Researcher: This site on a bacterial glutaredoxin mixes aromatic and aliphatic side chains with arginine, lysine and histidine, so a binder has to cover greasy surface while accommodating the polar and charged groups beside it.

The target sequence is: MRQAEVVVYLSRSCFYCIRAKHLLHNKGVSYASIIVDSDPALWDEMEARSGRSTVPQIFIDKHPIGGFSDMAELDRQGLLNPLLFPTTD

The starting design, a 66-residue minibinder, is: GEEELEVTDRILFTIFDIGERLIKENGNVDEALEELRSYGNPEIRELVEYYGDEIYEFLEELLERR

Structure prediction before any mutation:
């Protein structure tokens, strides 16, 4: 198994962004942060890629999975770990 | 990555972990919040006060998922 590429669009003081970090941290997942604070171009990029205008937005292997609630729901269903740690075959 | 967790993130992670334990043990949001608000560590008390509404909502969500 490998770890997928994880990218999170977030702002520093956003509570749900911190909750997203907490979930990923507990999985032992490394992720890249794109901090959108005071940057309209990054907000536009996030919206274009995700179809959403809120933070956080999580991408796993370039696929938009949604915000914190979407990721937490995948985790409750047991569907998040296979996305985070896909097989190499 | 190069993401260092901020001190605030680490304290909030601790608050989340304590909250999860308290809801699992007692299933009572008001009691869990009061224990967090009176916690011995002043850094925890400060962030529980600052994020009070969000932490209350977080504890309610934990109870609903149980």
């Amino acid at each position: 198994m490998r770890q997928a590429e994880v990218v999170v669009y977030l702002s520093r003081s956003c509570f749900y962004c911190i909750r997203a970090k907490h979930l990923l941290h507990n999985k032992g997942v490394s992720y890249a942060s794109i901090i959108v604070d005071s940057d309209p171009a990054l907000w536009d990029e996030m919206e274009a890629r995700s179809g959403r205008s809120t933070v956080p937005q999580i991408f796993i292997d370039k696929h938009p999975i949604g915000g914190f609630s979407d990721m937490a729901e995948l985790d409750r269903q047991g569907l998040l770990n296979p996305l985070l740690f896909p097989t190499t075959d | 990555g190069e993401e260092e967790l901020e001190v605030t993130d680490r304290i909030l992670f601790t608050i989340f972990d304590i909250g999860e334990r308290l809801i699992k043990e007692n299933g009572n949001v008001d009691e869990a919040l009061e224990e967090l608000r009176s916690y011995g560590n002043p850094e925890i008390r400060e962030l529980v006060e600052y994020y009070g509404d969000e932490i209350y909502e977080f504890l309610e969500e934990l109870l609903e998922r149980r």

How do they fit together?

Modeller: All the structures and binding effects here are computed predictions, not experimental observations. On the binder's first helix, L12, F13 and F16 lie against the target stretch from F15 to H25. Binder E6 and D9 form salt bridges with target R12 and K21, and binder D17 hydrogen-bonds to target H22. On the third helix, Y51, E54 and I55 gather around target F15, while binder F58 and E61 meet target R19.

Researcher: Does E61N hurt the binder's binding?

Modeller: Yes, it is predicted to hurt. Binder E61 forms a salt bridge with target R19, whereas asparagine, shorter and uncharged, makes no lasting contact with the target. Losing that charge pair is the likely cost. The starting sequence remains the working design.

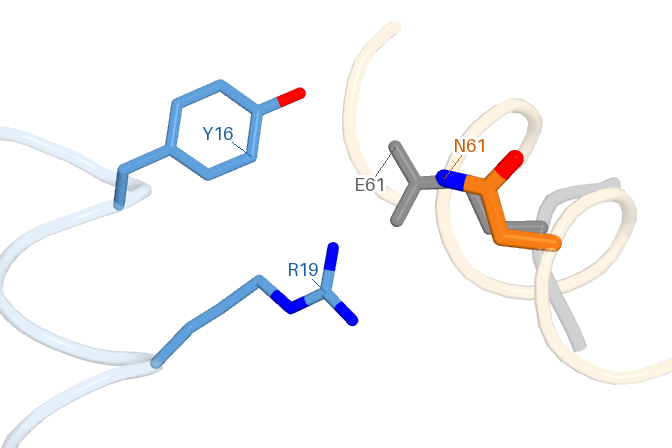
E61N near target Y16 and R19, with the old side chain in gray, the new one in orange and target residues in blue. Dashes in these pictures mark polar contacts in a single prediction; the text goes by what most predictions agree on, which may be fewer bonds.

Researcher: Can I order E61A without worrying about losing binding?

Modeller: No, predicted binding drops. Alanine also gives up the bridge to target R19 and puts nothing in its place. Since alanine suits helices well, the missing interaction seems a better explanation than a weakened helix.

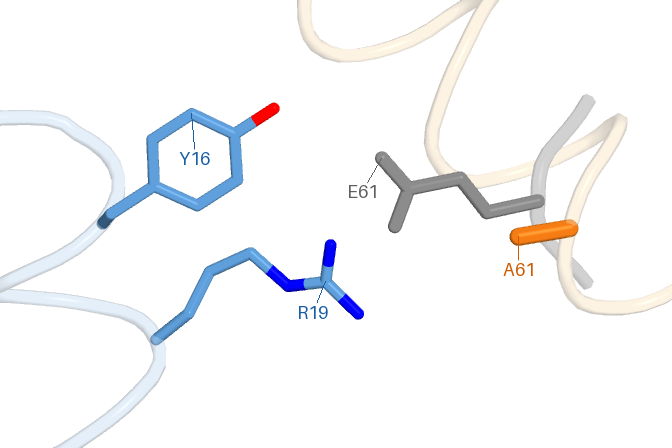
E61A beside target Y16 and R19.

Researcher: What happens to affinity for the target when F13Y+E54P is introduced?

Modeller: Modelled affinity falls sharply. Binder Y13 touches target I18, K21, H22 and H25 as the phenylalanine does, P54 still meets target F15, and binder F58 gains contact with F15 too, so the contacts don't explain the loss. Proline may disturb the third helix, or the added hydroxyl may be awkward to bury, but this mutant cannot separate the two.

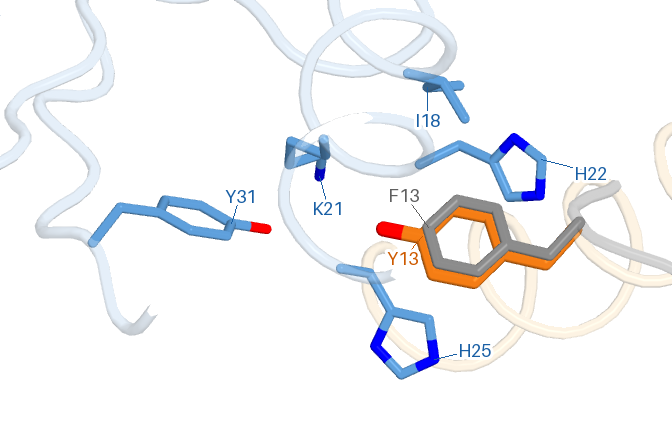
F13Y with target I18, K21, H22, H25 and Y31.

Researcher: Does Y51W hurt binding?

Modeller: No, it is predicted to help. Both tyrosine and tryptophan rest against target F15 from the third helix. The partner is the same, but the broader indole ring plausibly covers it better. Y51W becomes part of the working design.

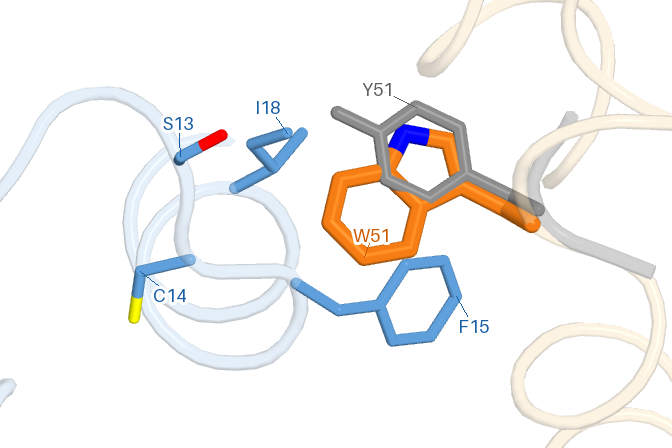
Y51W with target S13, C14, F15 and I18.

Researcher: Can I order I55V+F58Y on that background without losing binding?

Modeller: No, binding is expected to drop. Binder Y58 keeps the phenylalanine's contact with target R19, but V55, a carbon smaller than isoleucine, only grazes target F15. Thinner packing there is a reasonable suspect, although both replacements arrive together. Neither is kept.

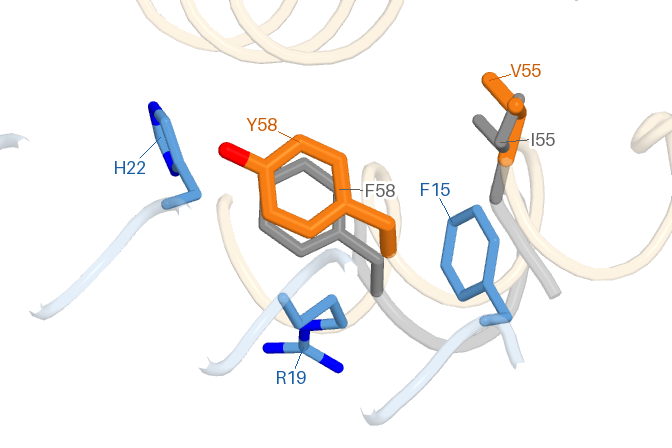
I55V+F58Y with target F15, R19 and H22.

Researcher: What happens to affinity with E2Q+I55Y?

Modeller: Predicted affinity falls a long way, and the binder shifts on the target. Binder position 2 loses its faint contact with target R12, while Y55 only skims the target F15 ring that isoleucine sits against. Tyrosine may be too bulky for this spot, though its effect isn't isolated.

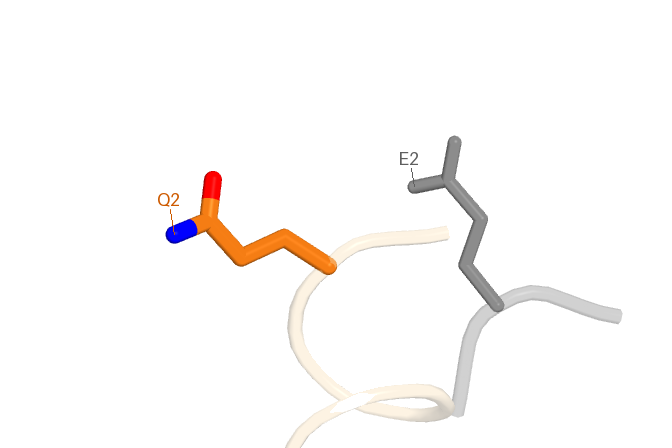
E2Q, with the old binder laid onto the new pose and no target residue near enough to draw.

Researcher: Does E61L hurt binding?

Modeller: Yes, the prediction is weaker binding. Leucine loses the salt bridge to target R19 and finds no stable partner, and a new contact between binder W51 and target S13 doesn't make up for it. Polar, small and hydrophobic substitutes all fall short at 61, which suggests that the negative charge matters.

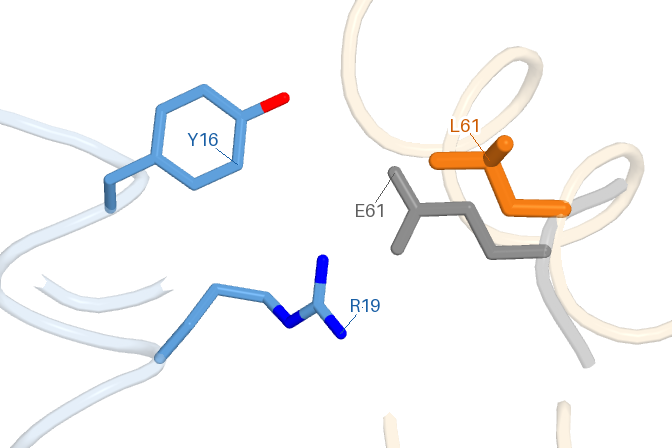
E61L beside target Y16 and R19.

Researcher: Is F13L+W51M safe to order?

Modeller: No, predicted binding drops steeply, and the binder has no reliable placement on the target. The mutant removes the ring lying against target I18, K21, H22 and H25 along with the indole on target F15. Losing aromatic surface on both helices may be too much, but there are no trustworthy new contacts to interpret.

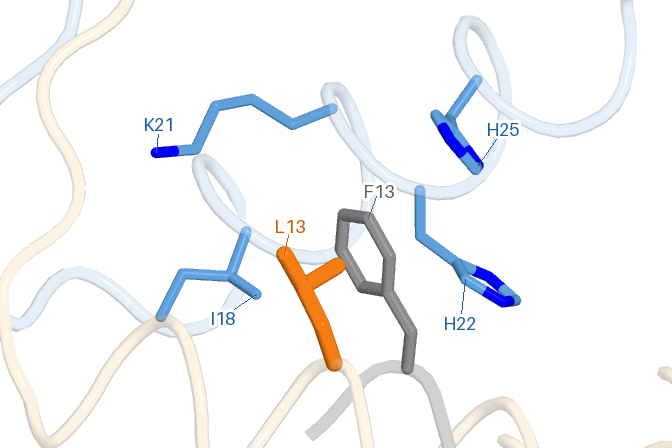
F13L with target I18, K21, H22 and H25.

Researcher: What does E43D do to affinity?

Modeller: Computed affinity holds steady. Position 43 is on the binder's third helix, and neither acid engages the target consistently, so shortening the side chain probably matters little. The working design keeps E43.

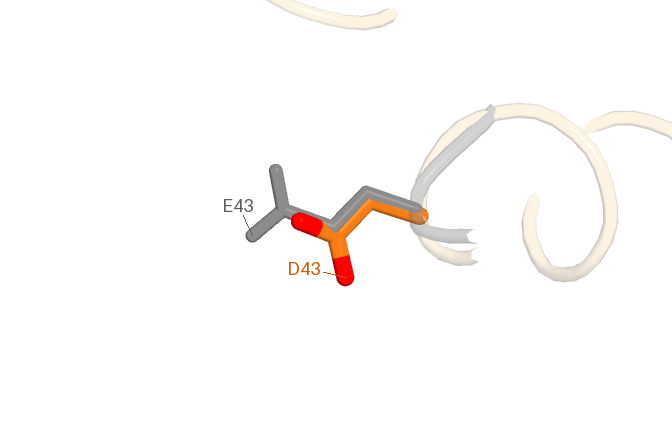
E43D, with no target residue close enough to draw.

Researcher: Does E54V+R65W hurt binding?

Modeller: Yes, it is predicted to hurt badly. Binder V54 still touches target F15, and W65 keeps the arginine's contact with target R76 while adding A72. Those contacts don't account for the loss, and neither replacement can be blamed alone. Touching more of the target is no guarantee of a better design.

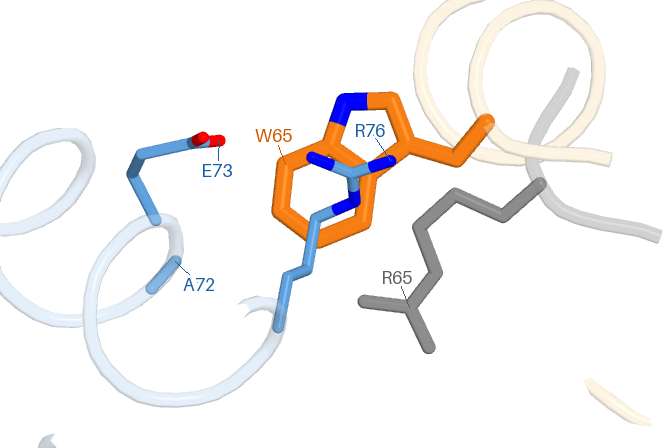
R65W with target A72, E73 and R76.

Researcher: Can I order E2M+E54D without worrying about binding?

Modeller: Yes, binding is expected to hold steady. Methionine gives up binder E2's glancing contact with target R12, and D54 stays against target F15. That faint contact appears dispensable and the shorter acid tolerable, but with no gain the pair is left out.

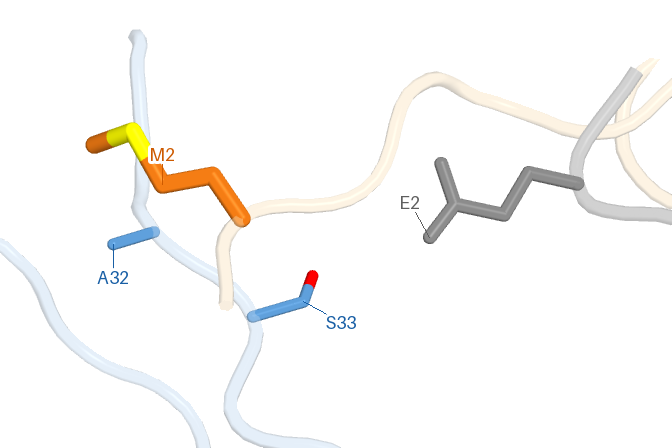
E2M near target A32 and S33, with the old binder laid onto the new pose.

Researcher: What happens to affinity when L5E+F16L is introduced?

Modeller: Predicted affinity rises. On the first helix, L5 has no regular partner, whereas E5 lies against target R12 and forms a salt bridge with it. Binder L16 keeps the phenylalanine's contacts with target F15 and H22 but lets go of I18 and R19. Meanwhile binder W51 reaches target S13 and I18, and binder F13 leaves I18. The new charge pair, the repacking or both could be responsible. Both replacements join Y51W in the working design.

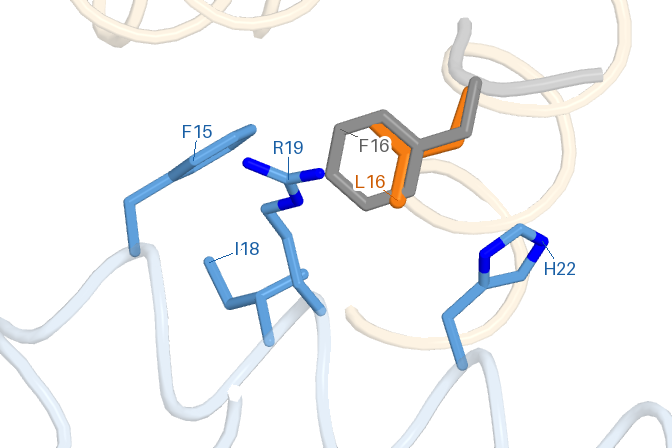
F16L with target F15, I18, R19 and H22.

Researcher: Does R10A+F58Y hurt that design's binding?

Modeller: No, modelled binding is essentially unchanged. Binder position 10 has no persistent target contact as either arginine or alanine. Y58 lies against target R19 as phenylalanine does, and binder W51 picks up target C14 without evident benefit. The pair isn't carried forward.

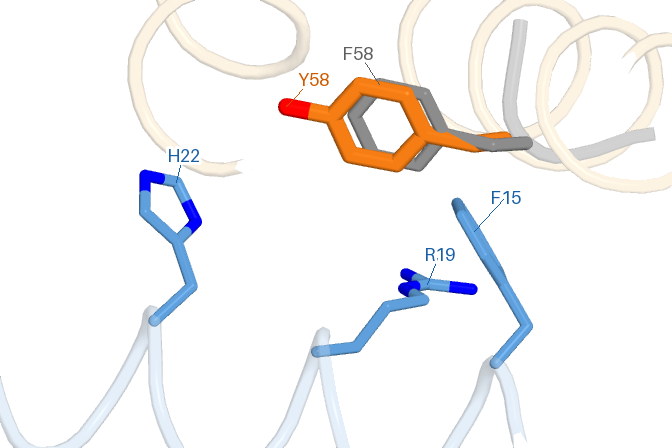
F58Y with target F15, R19 and H22.

Researcher: Can I order T8I+E46A without losing binding?

Modeller: Yes, predicted binding stays about level. Binder positions 8 and 46, on the first and third helices, make no sustained contact with the target before or after, which probably explains the indifference. The working design stays as it is.

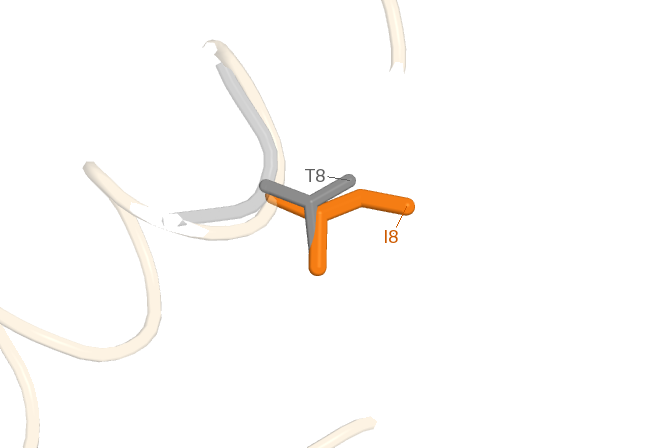
T8I, with no target residue within drawing range.

Researcher: What happens to affinity if L16F restores the phenylalanine?

Modeller: Computed affinity falls. Binder F16 regains target I18 and R19, and binder F13 returns to I18, while binder W51 loses its contact with I18. Because E5 stays in place, this mutant shows that leucine itself is favored at 16 in this background. One possible reason is that the smaller side chain lets its neighbors settle better around target F15 and I18.

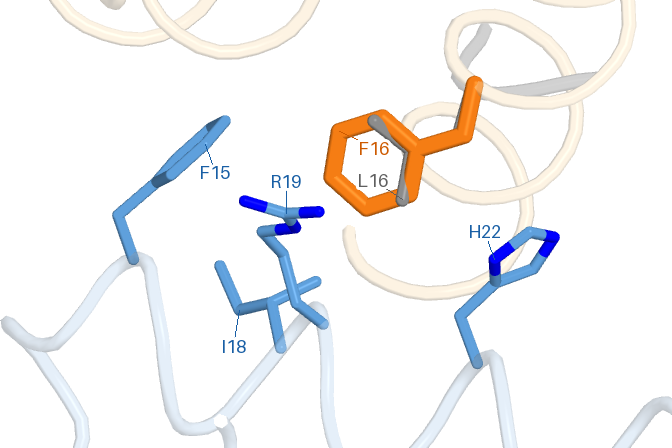
L16F with target F15, I18, R19 and H22.

Researcher: Does L16F+E54D hurt binding?

Modeller: Yes, it is predicted to hurt. Binder F16 again adds target I18 and R19, binder F13 regains I18, and D54 stays on target F15. Binder R65 also comes close to target R76, a potentially repulsive pairing. Here W51 doesn't lose I18, so that loss cannot be the whole explanation for phenylalanine faring worse.

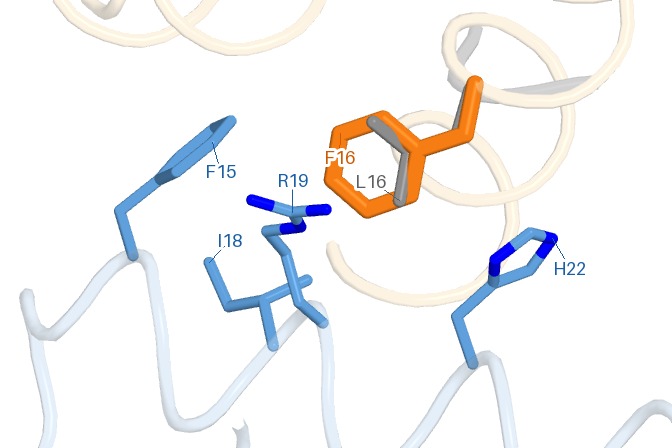
L16F, from the double mutant, with target F15, I18, R19 and H22.

Researcher: Can I order L16Y without worrying?

Modeller: No, expect a large drop in predicted binding. Leucine sits against target F15 and H22, but with tyrosine there the binder finds no dependable binding arrangement. Together with the phenylalanine result, this suggests limited room, with the hydroxyl adding both bulk and a polar group to satisfy.

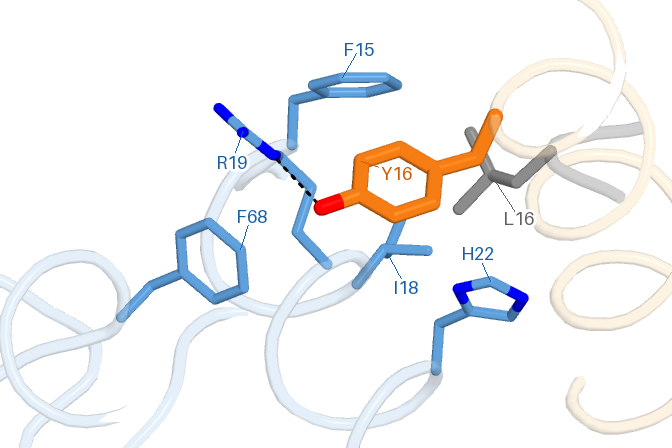
L16Y with target F15, I18, R19, H22 and F68.

Researcher: What does F13S+F58D do to affinity?

Modeller: Modelled affinity falls heavily, and the binder's position becomes uncertain. Serine removes the ring that lies against target K21, H22 and H25, and aspartate removes the one against target R19. An acid near arginine might look attractive, but aromatic faces also suit these side chains. Lost packing is a plausible cause, with each replacement's share unknown.

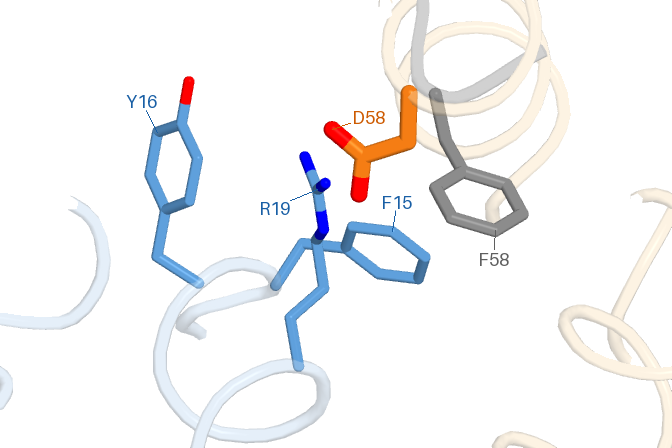
F58D with target F15, Y16 and R19, the mutant laid onto the earlier design's pose.

Researcher: Does F58Y alone hurt binding?

Modeller: No, predicted binding is essentially unchanged. Tyrosine preserves the ring contact with target R19, and binder R10 gains a hydrogen bond to target H25 with no clear advantage, so F58 stays. This tolerance points toward valine as the trouble in I55V+F58Y, although the background differs.

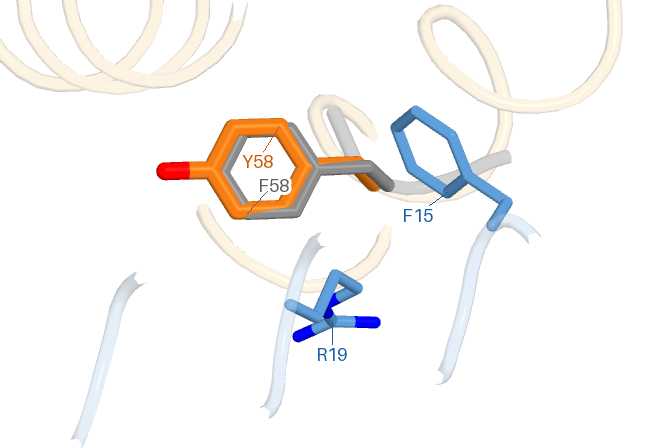
F58Y with target F15 and R19.

Researcher: Which design comes out best overall?

Modeller: The one carrying L5E+F16L+Y51W. It is predicted to bind better than the starting design, and its interface is modelled with confidence.

Its sequence is: GEEEEEVTDRILFTILDIGERLIKENGNVDEALEELRSYGNPEIRELVEYWGDEIYEFLEELLERR

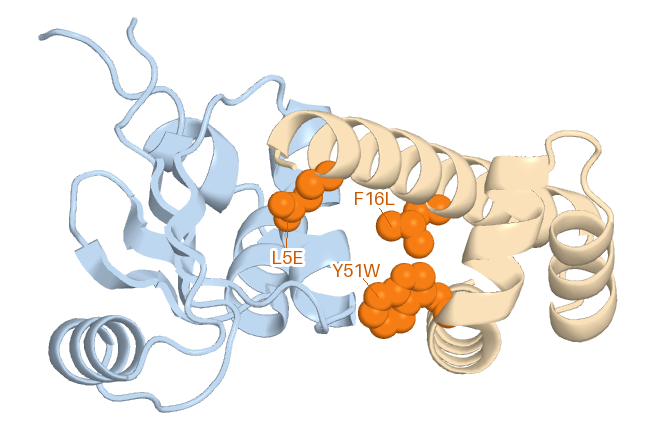
The whole final complex, with the target in pale blue, the binder in pale orange and side chains that differ from the start as orange spheres.

Researcher: So what does this target want from a binder?

Modeller: The predictions favor a closely fitted hydrophobic patch around target F15 and I18. On the binder, that means tryptophan at 51, leucine in preference to an aromatic at 16, and probably isoleucine at 55, with L12 contributing contact. Rings at binder 13 and 58 appear to suit the target's basic side chains and histidines: phenylalanine at 13 against K21, H22 and H25, and phenylalanine or tyrosine at 58 against R19. The case for keeping those rings, like that for I55, rests on double mutants.

Around that patch, the predictions favor acids facing the target's positive charges. Binder E61 opposite target R19 has the clearest support. Binder E5 opposite target R12 belongs to an improved pair but is never assessed alone, while binder D9 and D17 keep their links to target K21 and H22 without being varied.

They argue against neutralizing binder 61 or putting phenylalanine or tyrosine at 16. Less directly, they warn against resizing 55, stripping the aromatic rings, and the combinations F13Y+E54P and E54V+R65W. The replacements away from the interface bring no predicted gain.